Interviewer: The target is a ubiquitin-like protein from an unclassified Luteibacter, possibly one domain of it: MQIFINMLSGKQLALEVEPDTTVDEVKSKIADKEGLPTDRQRLLLPGGKGVLEDGKTLSSYGIGLDAKINLDVKRSRES

The starting binder is a nanobody: EVQLVESGGGLVQPGGSLRLSCTTSTSISSILNIGWYRQAPGKQRELVASINLLGYINYADSMKGRFTISRDNARNTVFLEMNNLTTEDTAVYYCNALAQLRGEPAKNYWGQGTQVTVSS

Structure prediction before any mutation:
């Protein structure tokens, strides 16, 4: 199934995933395509209802077909 | 297996309204995400609106303010209220549910679709 990552630049990245794909796997796919290290990535559902946690599946967040996920970049002093 | 049955489609004039219904064969508690997708001739299927188990609602930007998704858990039914329709809203509207049945991985399930035609 396909999901969309909304980047701060306004760019939308389409990713091929499965319901059992984990958040950290999504971050790895983003890193492969965009070069942003996984430890700098923060993924959120639109509306700011909390940060998606590594190790959790997309399905555990109810993330379905064509879902939109926002990508935010962590500030350097958070690492 | 999860069966999804759409209803409420039809012919409507521009500026009109329709309410689509999607009834599921399983309890809403097995549904992780459920929503409406549409496909116009020659176009890709696109999300219209969805609601997940956490209560998060996702609307496509083009439907902003015109469409409302809601659900009736007692009837295992999800509704799409469509207002101020234009000819560009003409499409087959599909219900899709991400559901996890006991002992199985979560899967996406599709209904057969219902035709919405907006024409003067």
């Amino acid at each position: 199934m396909q999901i969309f990552i909304n980047m701060l630049s306004g760019k939308q990245l389409a990713l091929e995933v499965e319901p059992d794909t984990t958040v950290d796997e999504v971050k790895s796919k983003i890193a492969d395509k965009e070069g942003l290290p996984t430890d700098r990535q923060r993924l959120l559902l639109p509306g700011g209802k909390g940060v998606l946690e590594d190790g959790k599946t997309l399905s555990s967040y109810g993330i379905g077909l064509d879902a939109k996920i926002n990508l935010d970049v962590k500030r350097s002093r958070e690492s | 297996e999860v069966q999804l049955v759409e209803s409420g489609g039809g012919l409507v004039q521009p500026g009109g309204s329709l309410r689509l219904s999607c009834t599921t064969s399983t309890s809403i508690s097995s549904i992780l995400n459920i929503g409406w997708y549409r496909q116009a001739p020659g176009k890709q299927r696109e999300l219209v609106a969805s609601i997940n188990l956490l209560g998060y609602i996702n609307y496509a930007d083009s439907m902003k303010g015109r469409f409302t998704i809601s659900r009736d858990n007692a009837r295992n039914t999800v509704f799409l209220e469509m207002n101020n329709l234009t000819t560009e809203d003409t499409a087959v509207y599909y219900c899709n549910a991400l559901a996890q049945l006991r002992g199985e991985p979560a899967k996406n399930y599709w209904g057969q679709g219902t035709q919405v035609t907006v024409s003067s």

Numbering sequentially along each chain, how does it sit?

Designer: It lies mostly against target loops. The binder's Leu32 in CDR1 touches target Ser59, and Leu98 in CDR3 meets Pro19 and Ser59. In CDR2, Asn52 hydrogen-bonds to the backbone of target Tyr61 and rests on Gly62, Leu54 leans on Tyr61, and Tyr56 on Lys49. In the framework, Tyr37 hydrogen-bonds to the backbone of target Leu65 and packs against Leu65 and Asp66, Trp110 also covers Leu65, and Asp61 forms a salt bridge with Lys68. All structures and outcomes here are computed, with nothing measured in a lab.

Interviewer: That is our baseline, which we replace whenever a step beats it. Judge the L54E variant: does predicted binding drop?

Designer: No, it holds steady. The binder's Leu54 leans on target Tyr61, while glutamate finds no lasting partner, so that contact seems dispensable. The baseline stays.

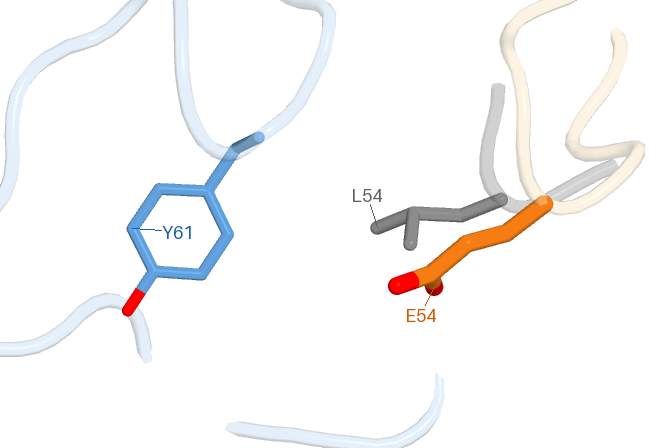
L54E beside target Tyr61, with the old side chain gray, the new one orange and target residues blue. These views use one predicted model apiece and draw its polar contacts as dashes; the text goes by what most predictions agree on, which may be fewer bonds.

Interviewer: Suppose we introduce A106G+N108Y. What happens?

Designer: Predicted binding decreases sharply. In CDR3, Ala106 only grazes target Pro19 and Ser59, and Asn108 grazes Met1, Pro19 and Leu65. The variant has no reliable placement. Glycine may loosen the loop or tyrosine may crowd it, but those faint contacts don't settle which.

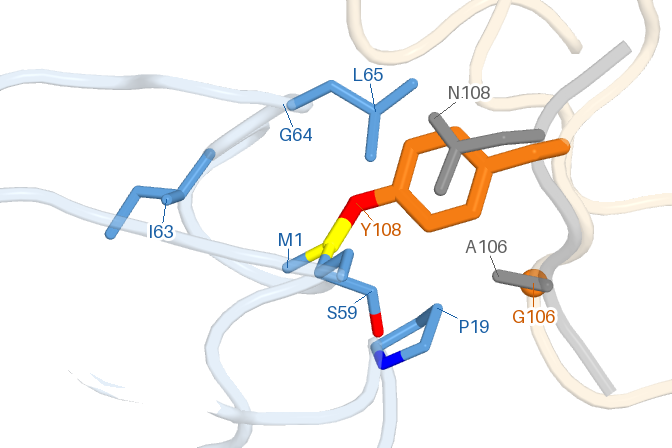
A106G+N108Y with target Met1, Pro19, Ser59 and Leu65.

Interviewer: What happens if we go with N33K+Y59V?

Designer: Binding is predicted to get much weaker. The binder's Asn33 brushes target Gly62 and Gly64, and its Tyr59 brushes Lys68. With both replaced, the pose is uncertain. A charged lysine may suit those glycines poorly, though valine could share the blame.

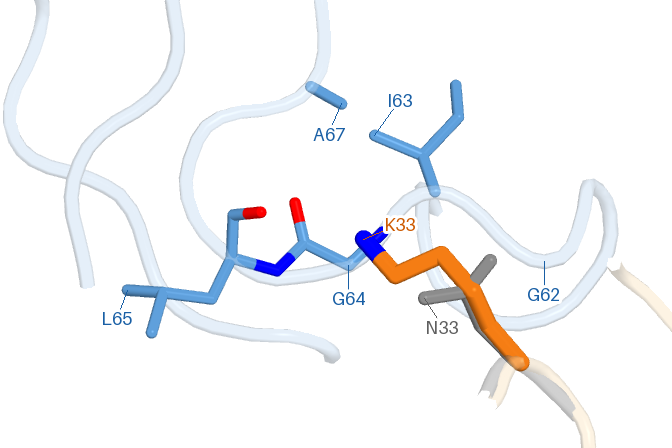
N33K laid onto the baseline pose, near target Gly62 and Gly64.

Interviewer: Judge L98W: does predicted binding drop?

Designer: Yes, steeply. The binder's Leu98 fits against target Pro19 and Ser59, whereas tryptophan yields no dependable pose. This is a lone change, and the likely reading is that the double ring is too bulky there.

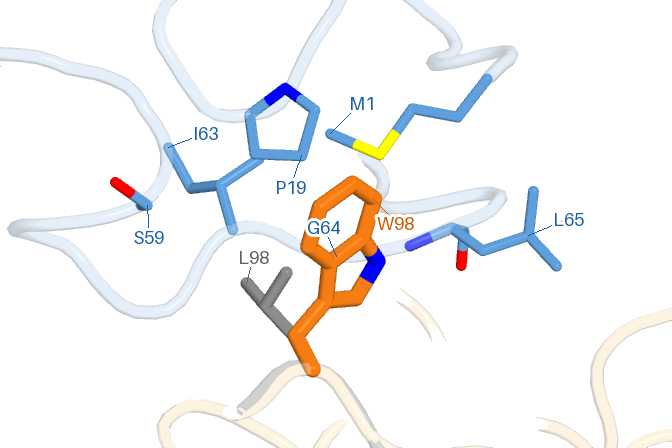
L98W laid onto the baseline pose, near target Pro19 and Ser59.

Interviewer: Say we introduce L53I+Y59F. What follows?

Designer: Predicted binding stays put. The binder's Leu53 skims target Ser60, Tyr61 and Gly62; isoleucine skims only Gly62. Its Phe59 turns a faint contact with target Lys68 into a backbone hydrogen bond, with no evident benefit. Neither change is kept.

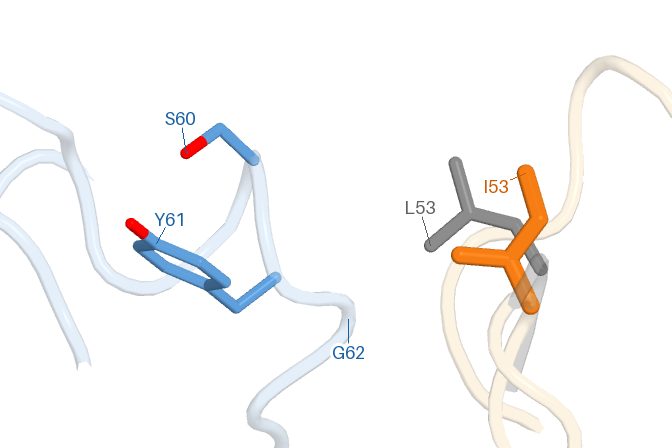
L53I with target Ser60, Tyr61 and Gly62.

Interviewer: And if we go with N58Y?

Designer: Predicted binding improves. The binder's Asn58 hardly reaches target Ala67 and Lys68, but tyrosine packs against Pro46 and Lys68. An aromatic face suits both a proline ring and the hydrocarbon stretch of a lysine, which probably explains the gain. N58Y joins the baseline.

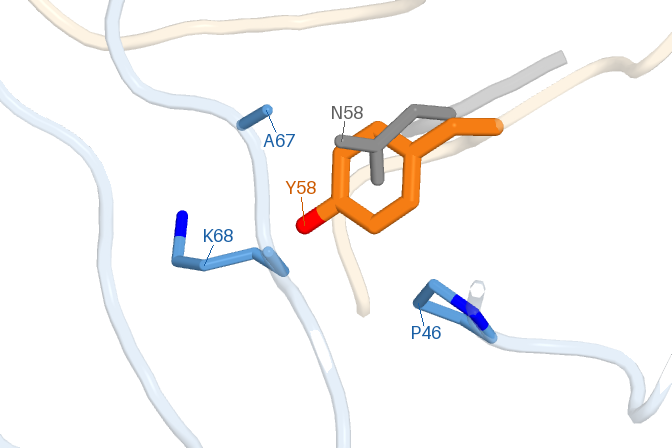
N58Y with target Pro46, Ala67 and Lys68.

Interviewer: Judge N52H+L98A: does predicted binding drop?

Designer: Yes, a long way, and no trustworthy pose remains. The pair replaces the binder's Asn52, which hydrogen-bonds to the backbone of target Tyr61, and shortens Leu98, which here covers Pro19, Ser59 and Gly62. Disturbing either contact could be responsible.

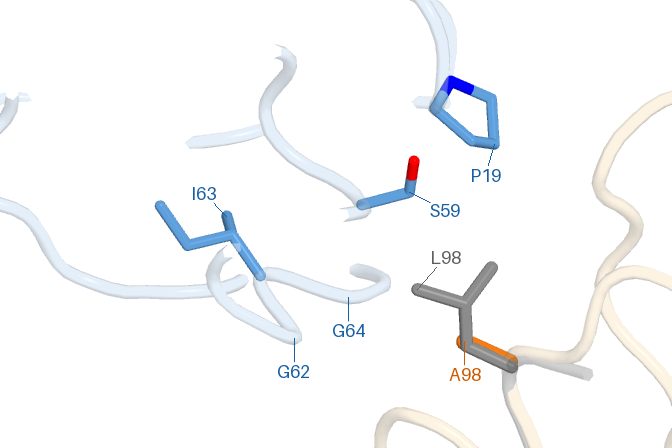
L98A laid onto the baseline pose, near target Pro19, Ser59 and Gly62.

Interviewer: What if we introduce L53I+Y56I?

Designer: Predicted binding stays about level. The binder's Tyr56 lies on target Leu45, Pro46 and Lys49 and hydrogen-bonds to the Pro46 backbone; isoleucine keeps only Leu45. Ile53 again just skims target Gly62. The binder's Asn33 gains Gly64, while its Tyr58 loses Pro46. Tyrosine seems replaceable at 56, but the baseline stands.

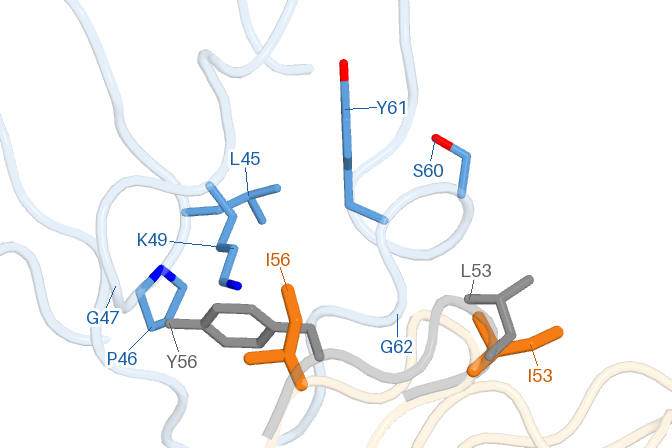
L53I+Y56I with target Leu45, Pro46, Lys49 and Gly62.

Interviewer: What happens with L53R+N96S?

Designer: Binding is expected to weaken, and the placement becomes doubtful. The binder's Leu53 makes only glancing contact with target Ser60 through Gly62, as does Asn96 with Leu65. Such light contacts don't explain the loss.

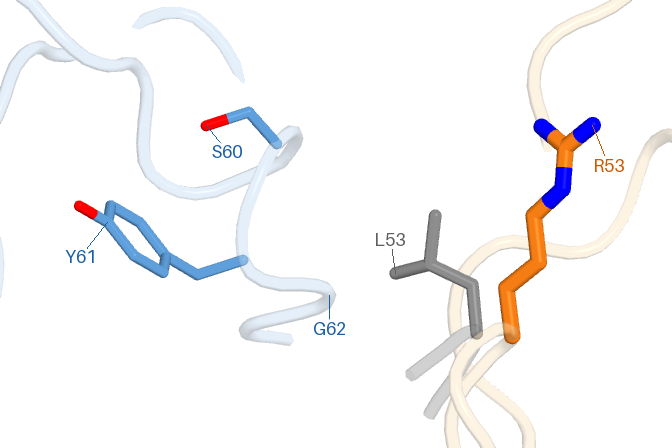
L53R with target Ser60, Tyr61 and Gly62.

Interviewer: Judge L32F+N33G: does predicted binding drop?

Designer: Yes, it drops. The binder's Phe32 adds target Ser60 to leucine's contact with Ser59, but Gly33 gives up asparagine's hold on Gly62. Its Asn52 also stops packing on Gly62, and Tyr37 on Asp66. Removing the side chain at 33 may leave a gap, though the larger Phe32 could also shift the fit.

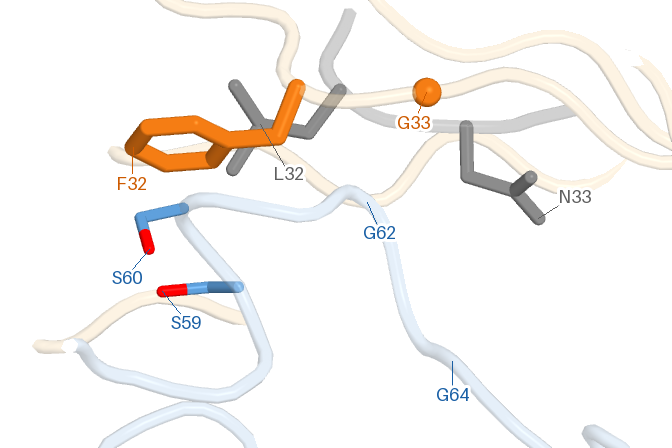
L32F+N33G with target Ser59, Ser60, Gly62 and Gly64.

Interviewer: Suppose we introduce N33L+N52E. What then?

Designer: Predicted binding decreases greatly, with no settled pose. Both binder asparagines rest on target Gly62, and Asn52 bonds to the Tyr61 backbone. Glutamate lacks asparagine's hydrogen-bond donor and brings negative charge near backbone oxygens. That is a plausible cause, but leucine's part is unknown.

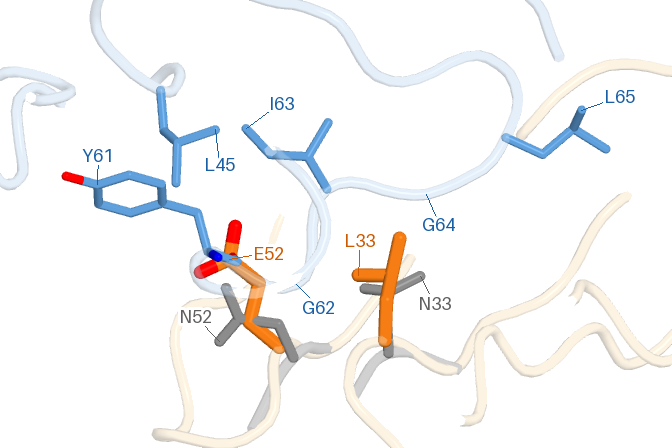
N33L+N52E laid onto the baseline pose, near target Tyr61, Gly62 and Gly64.

Interviewer: What happens if we go with N33F+Y56I?

Designer: It improves in the prediction. Where the binder's Asn33 meets only target Gly62, phenylalanine spreads over Gly62, Gly64 and Ala67. Glycines leave the backbone exposed, which can suit a flat ring. The binder's Asn52 gains a hydrogen bond to the Gly62 backbone. Its Ile56 keeps target Leu45 and Lys49, though both it and Tyr58 lose Pro46. Both changes enter the baseline.

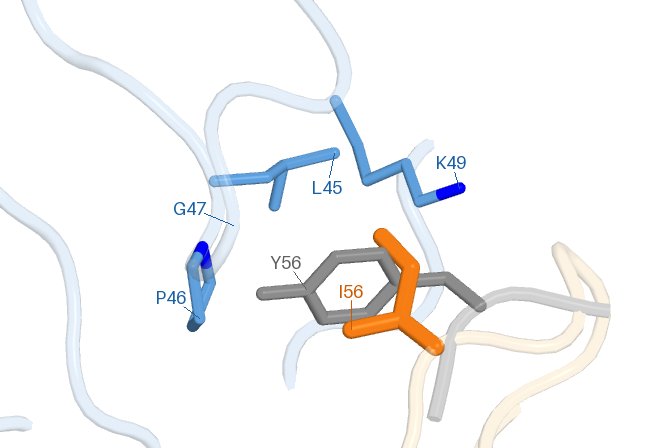
Y56I with target Leu45, Pro46 and Lys49.

Interviewer: Judge L32Y+F33Y: does predicted binding drop?

Designer: Yes, it falls. The binder's Tyr32 meets target Ser59 as leucine does, while Tyr33 keeps Gly62 and Gly64 but loses Ala67. Its Arg45 gains target Leu65, yet Ile56 leaves Leu45 and Lys49, and Tyr58 leaves Lys68. Either tyrosine might be nudging CDR2 away.

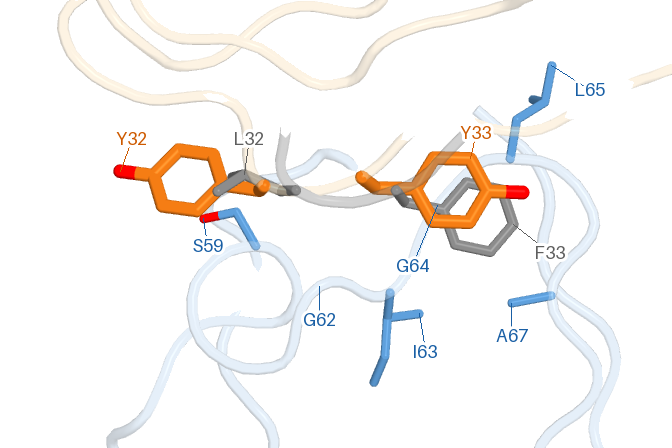
L32Y+F33Y with target Ser59, Gly62, Gly64 and Ala67.

Interviewer: Say we introduce F33N. What happens?

Designer: Predicted binding decreases. Asparagine keeps only target Gly62, giving up Gly64 and Ala67. The binder's Asn52 loses its bond to Gly62, Leu54 leaves target Tyr61, and Ile56 leaves Leu45. Because Ile56 is still present, this reversal isolates Phe33 as a real contributor to the earlier predicted gain.

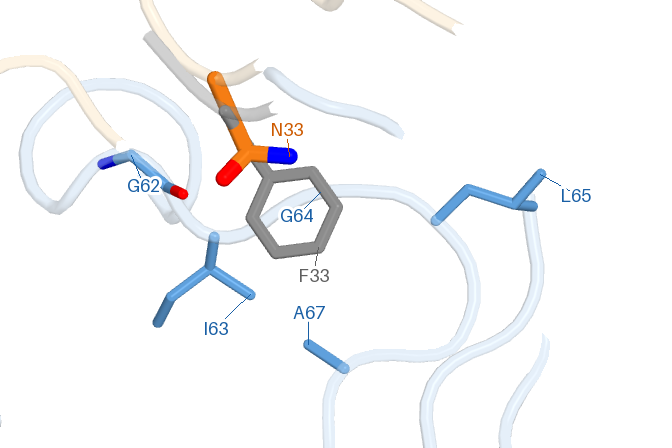
F33N with target Gly62, Gly64 and Ala67.

Interviewer: And with Y58L+N96R?

Designer: Modelled binding gets far weaker, and the pose is unresolved. Leucine removes the binder's ring from target Lys68, while arginine puts a long, charged chain where Asn96 grazes the nonpolar Leu65. Either could hurt.

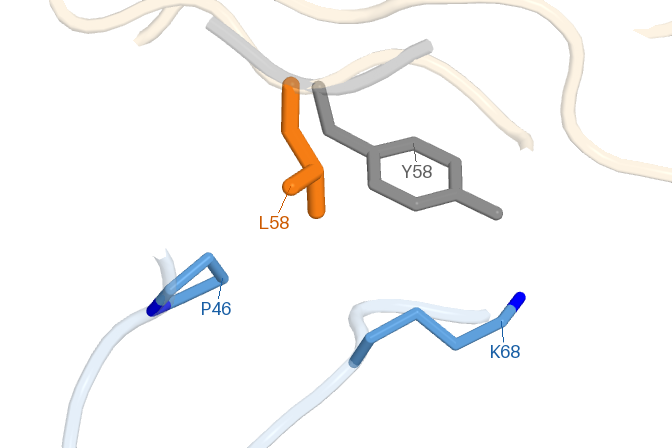
Y58L laid onto the baseline pose, near target Pro46 and Lys68.

Interviewer: Judge F33W: does predicted binding drop?

Designer: Yes, heavily. The binder's Phe33 fits over target Gly62, Gly64 and Ala67, but tryptophan gives no credible pose. The space appears to take one ring and not two.

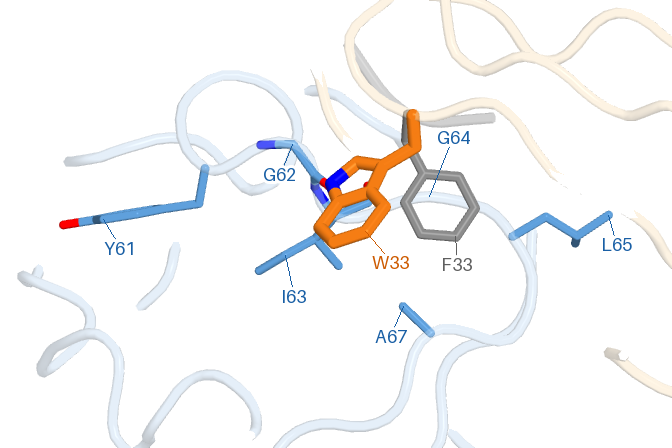
F33W laid onto the baseline pose, near target Gly62, Gly64 and Ala67.

Interviewer: What if we introduce F33S+A106G?

Designer: Predicted binding decreases. The binder's Ser33 only brushes target Gly62, and Gly106 keeps a faint touch on Pro19 but not Ser59. Its Ile56 and Tyr58 gain Pro46, and Tyr58 also Ala67. However, Asn52 loses its bond to target Tyr61, and Arg45 a salt bridge with Asp66. Losing the ring probably matters, as with F33N, though glycine may contribute.

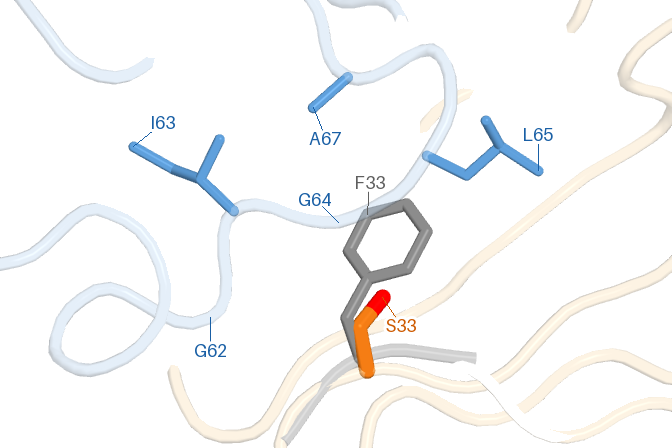
F33S with target Gly62, Gly64 and Ala67.

Interviewer: What happens if we go with L54I+L98P?

Designer: Binding is predicted to weaken severely, with no convincing placement. The binder's Leu54 rests on target Tyr61, and Leu98 on Pro19 and Ser59. Since 54 tolerates glutamate, I suspect the proline, which shortens the side chain and constrains the CDR3 backbone.

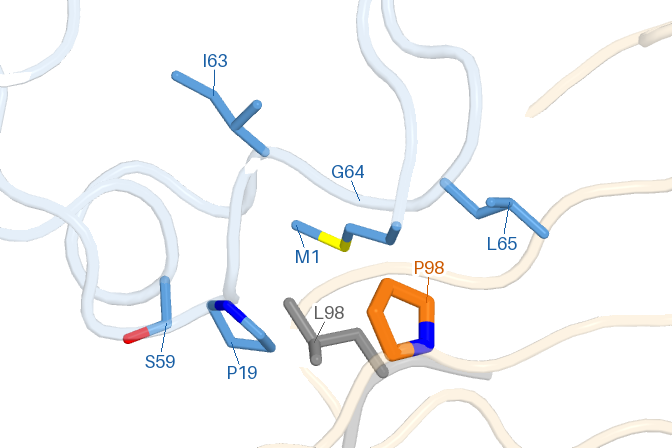
L98P laid onto the baseline pose, near target Pro19 and Ser59.

Interviewer: Judge Y58W+N108Q: does predicted binding drop?

Designer: No, it climbs. The binder's Tyr58 packs only against target Lys68; tryptophan spans Pro46, Ala67 and Lys68 and hydrogen-bonds to the Lys68 backbone. Its Gln108 settles onto target Met1, which asparagine merely grazes. Ile56 gains target Pro46, although Arg45 loses its salt bridge to Asp66 and Leu54 leaves Tyr61. Both longer side chains plausibly help, and the credit can't be divided. Both are kept.

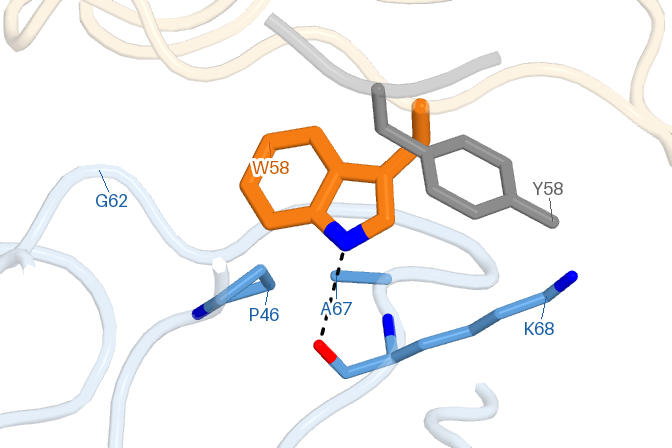
Y58W with target Pro46, Ala67 and Lys68.

Interviewer: Which design is best overall?

Designer: That one, carrying N33F+Y56I+N58W+N108Q relative to the start. Its predicted binding is far better, though the modelled interface is only moderately confident.

Its sequence is: EVQLVESGGGLVQPGGSLRLSCTTSTSISSILFIGWYRQAPGKQRELVASINLLGIIWYADSMKGRFTISRDNARNTVFLEMNNLTTEDTAVYYCNALAQLRGEPAKQYWGQGTQVTVSS

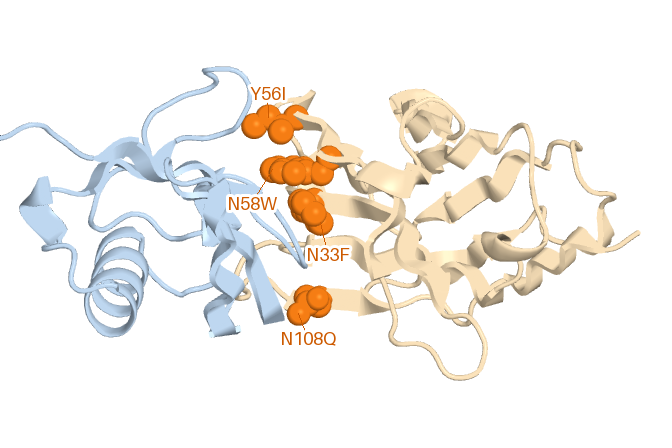
The final complex, target pale blue and binder pale orange, with side chains that differ from the start as orange spheres.

Interviewer: So what does this target want from a binder?

Designer: The predictions favor two aromatic side chains. Phenylalanine at binder position 33 covers the target's Gly62 to Leu65 stretch and Ala67. At 58, tyrosine or tryptophan meets target Pro46 and Lys68.

Around them, they favor keeping the binder's Asn52 for backbone hydrogen bonds to target Tyr61 and Gly62, Leu98 against Pro19 and Ser59, and Leu32 on Ser59. Ile56 serves beside target Leu45, Pro46 and Lys49, and Gln108 reaches Met1, though neither is shown to help alone. Framework Tyr37, Leu47 and Trp110 cover target Leu65 and Asp66, but are never varied. Position 54 appears more forgiving.

The clearest things to avoid are tryptophan at 33 or 98 and a return to asparagine at 33. Other residues at 33 and 98, replacements for Asn52 or Asn96, and rings at 32 also fare poorly, though only in paired changes. Overall, the predictions favor nonpolar surfaces sized to each site, supported by hydrogen bonds to the target's backbone.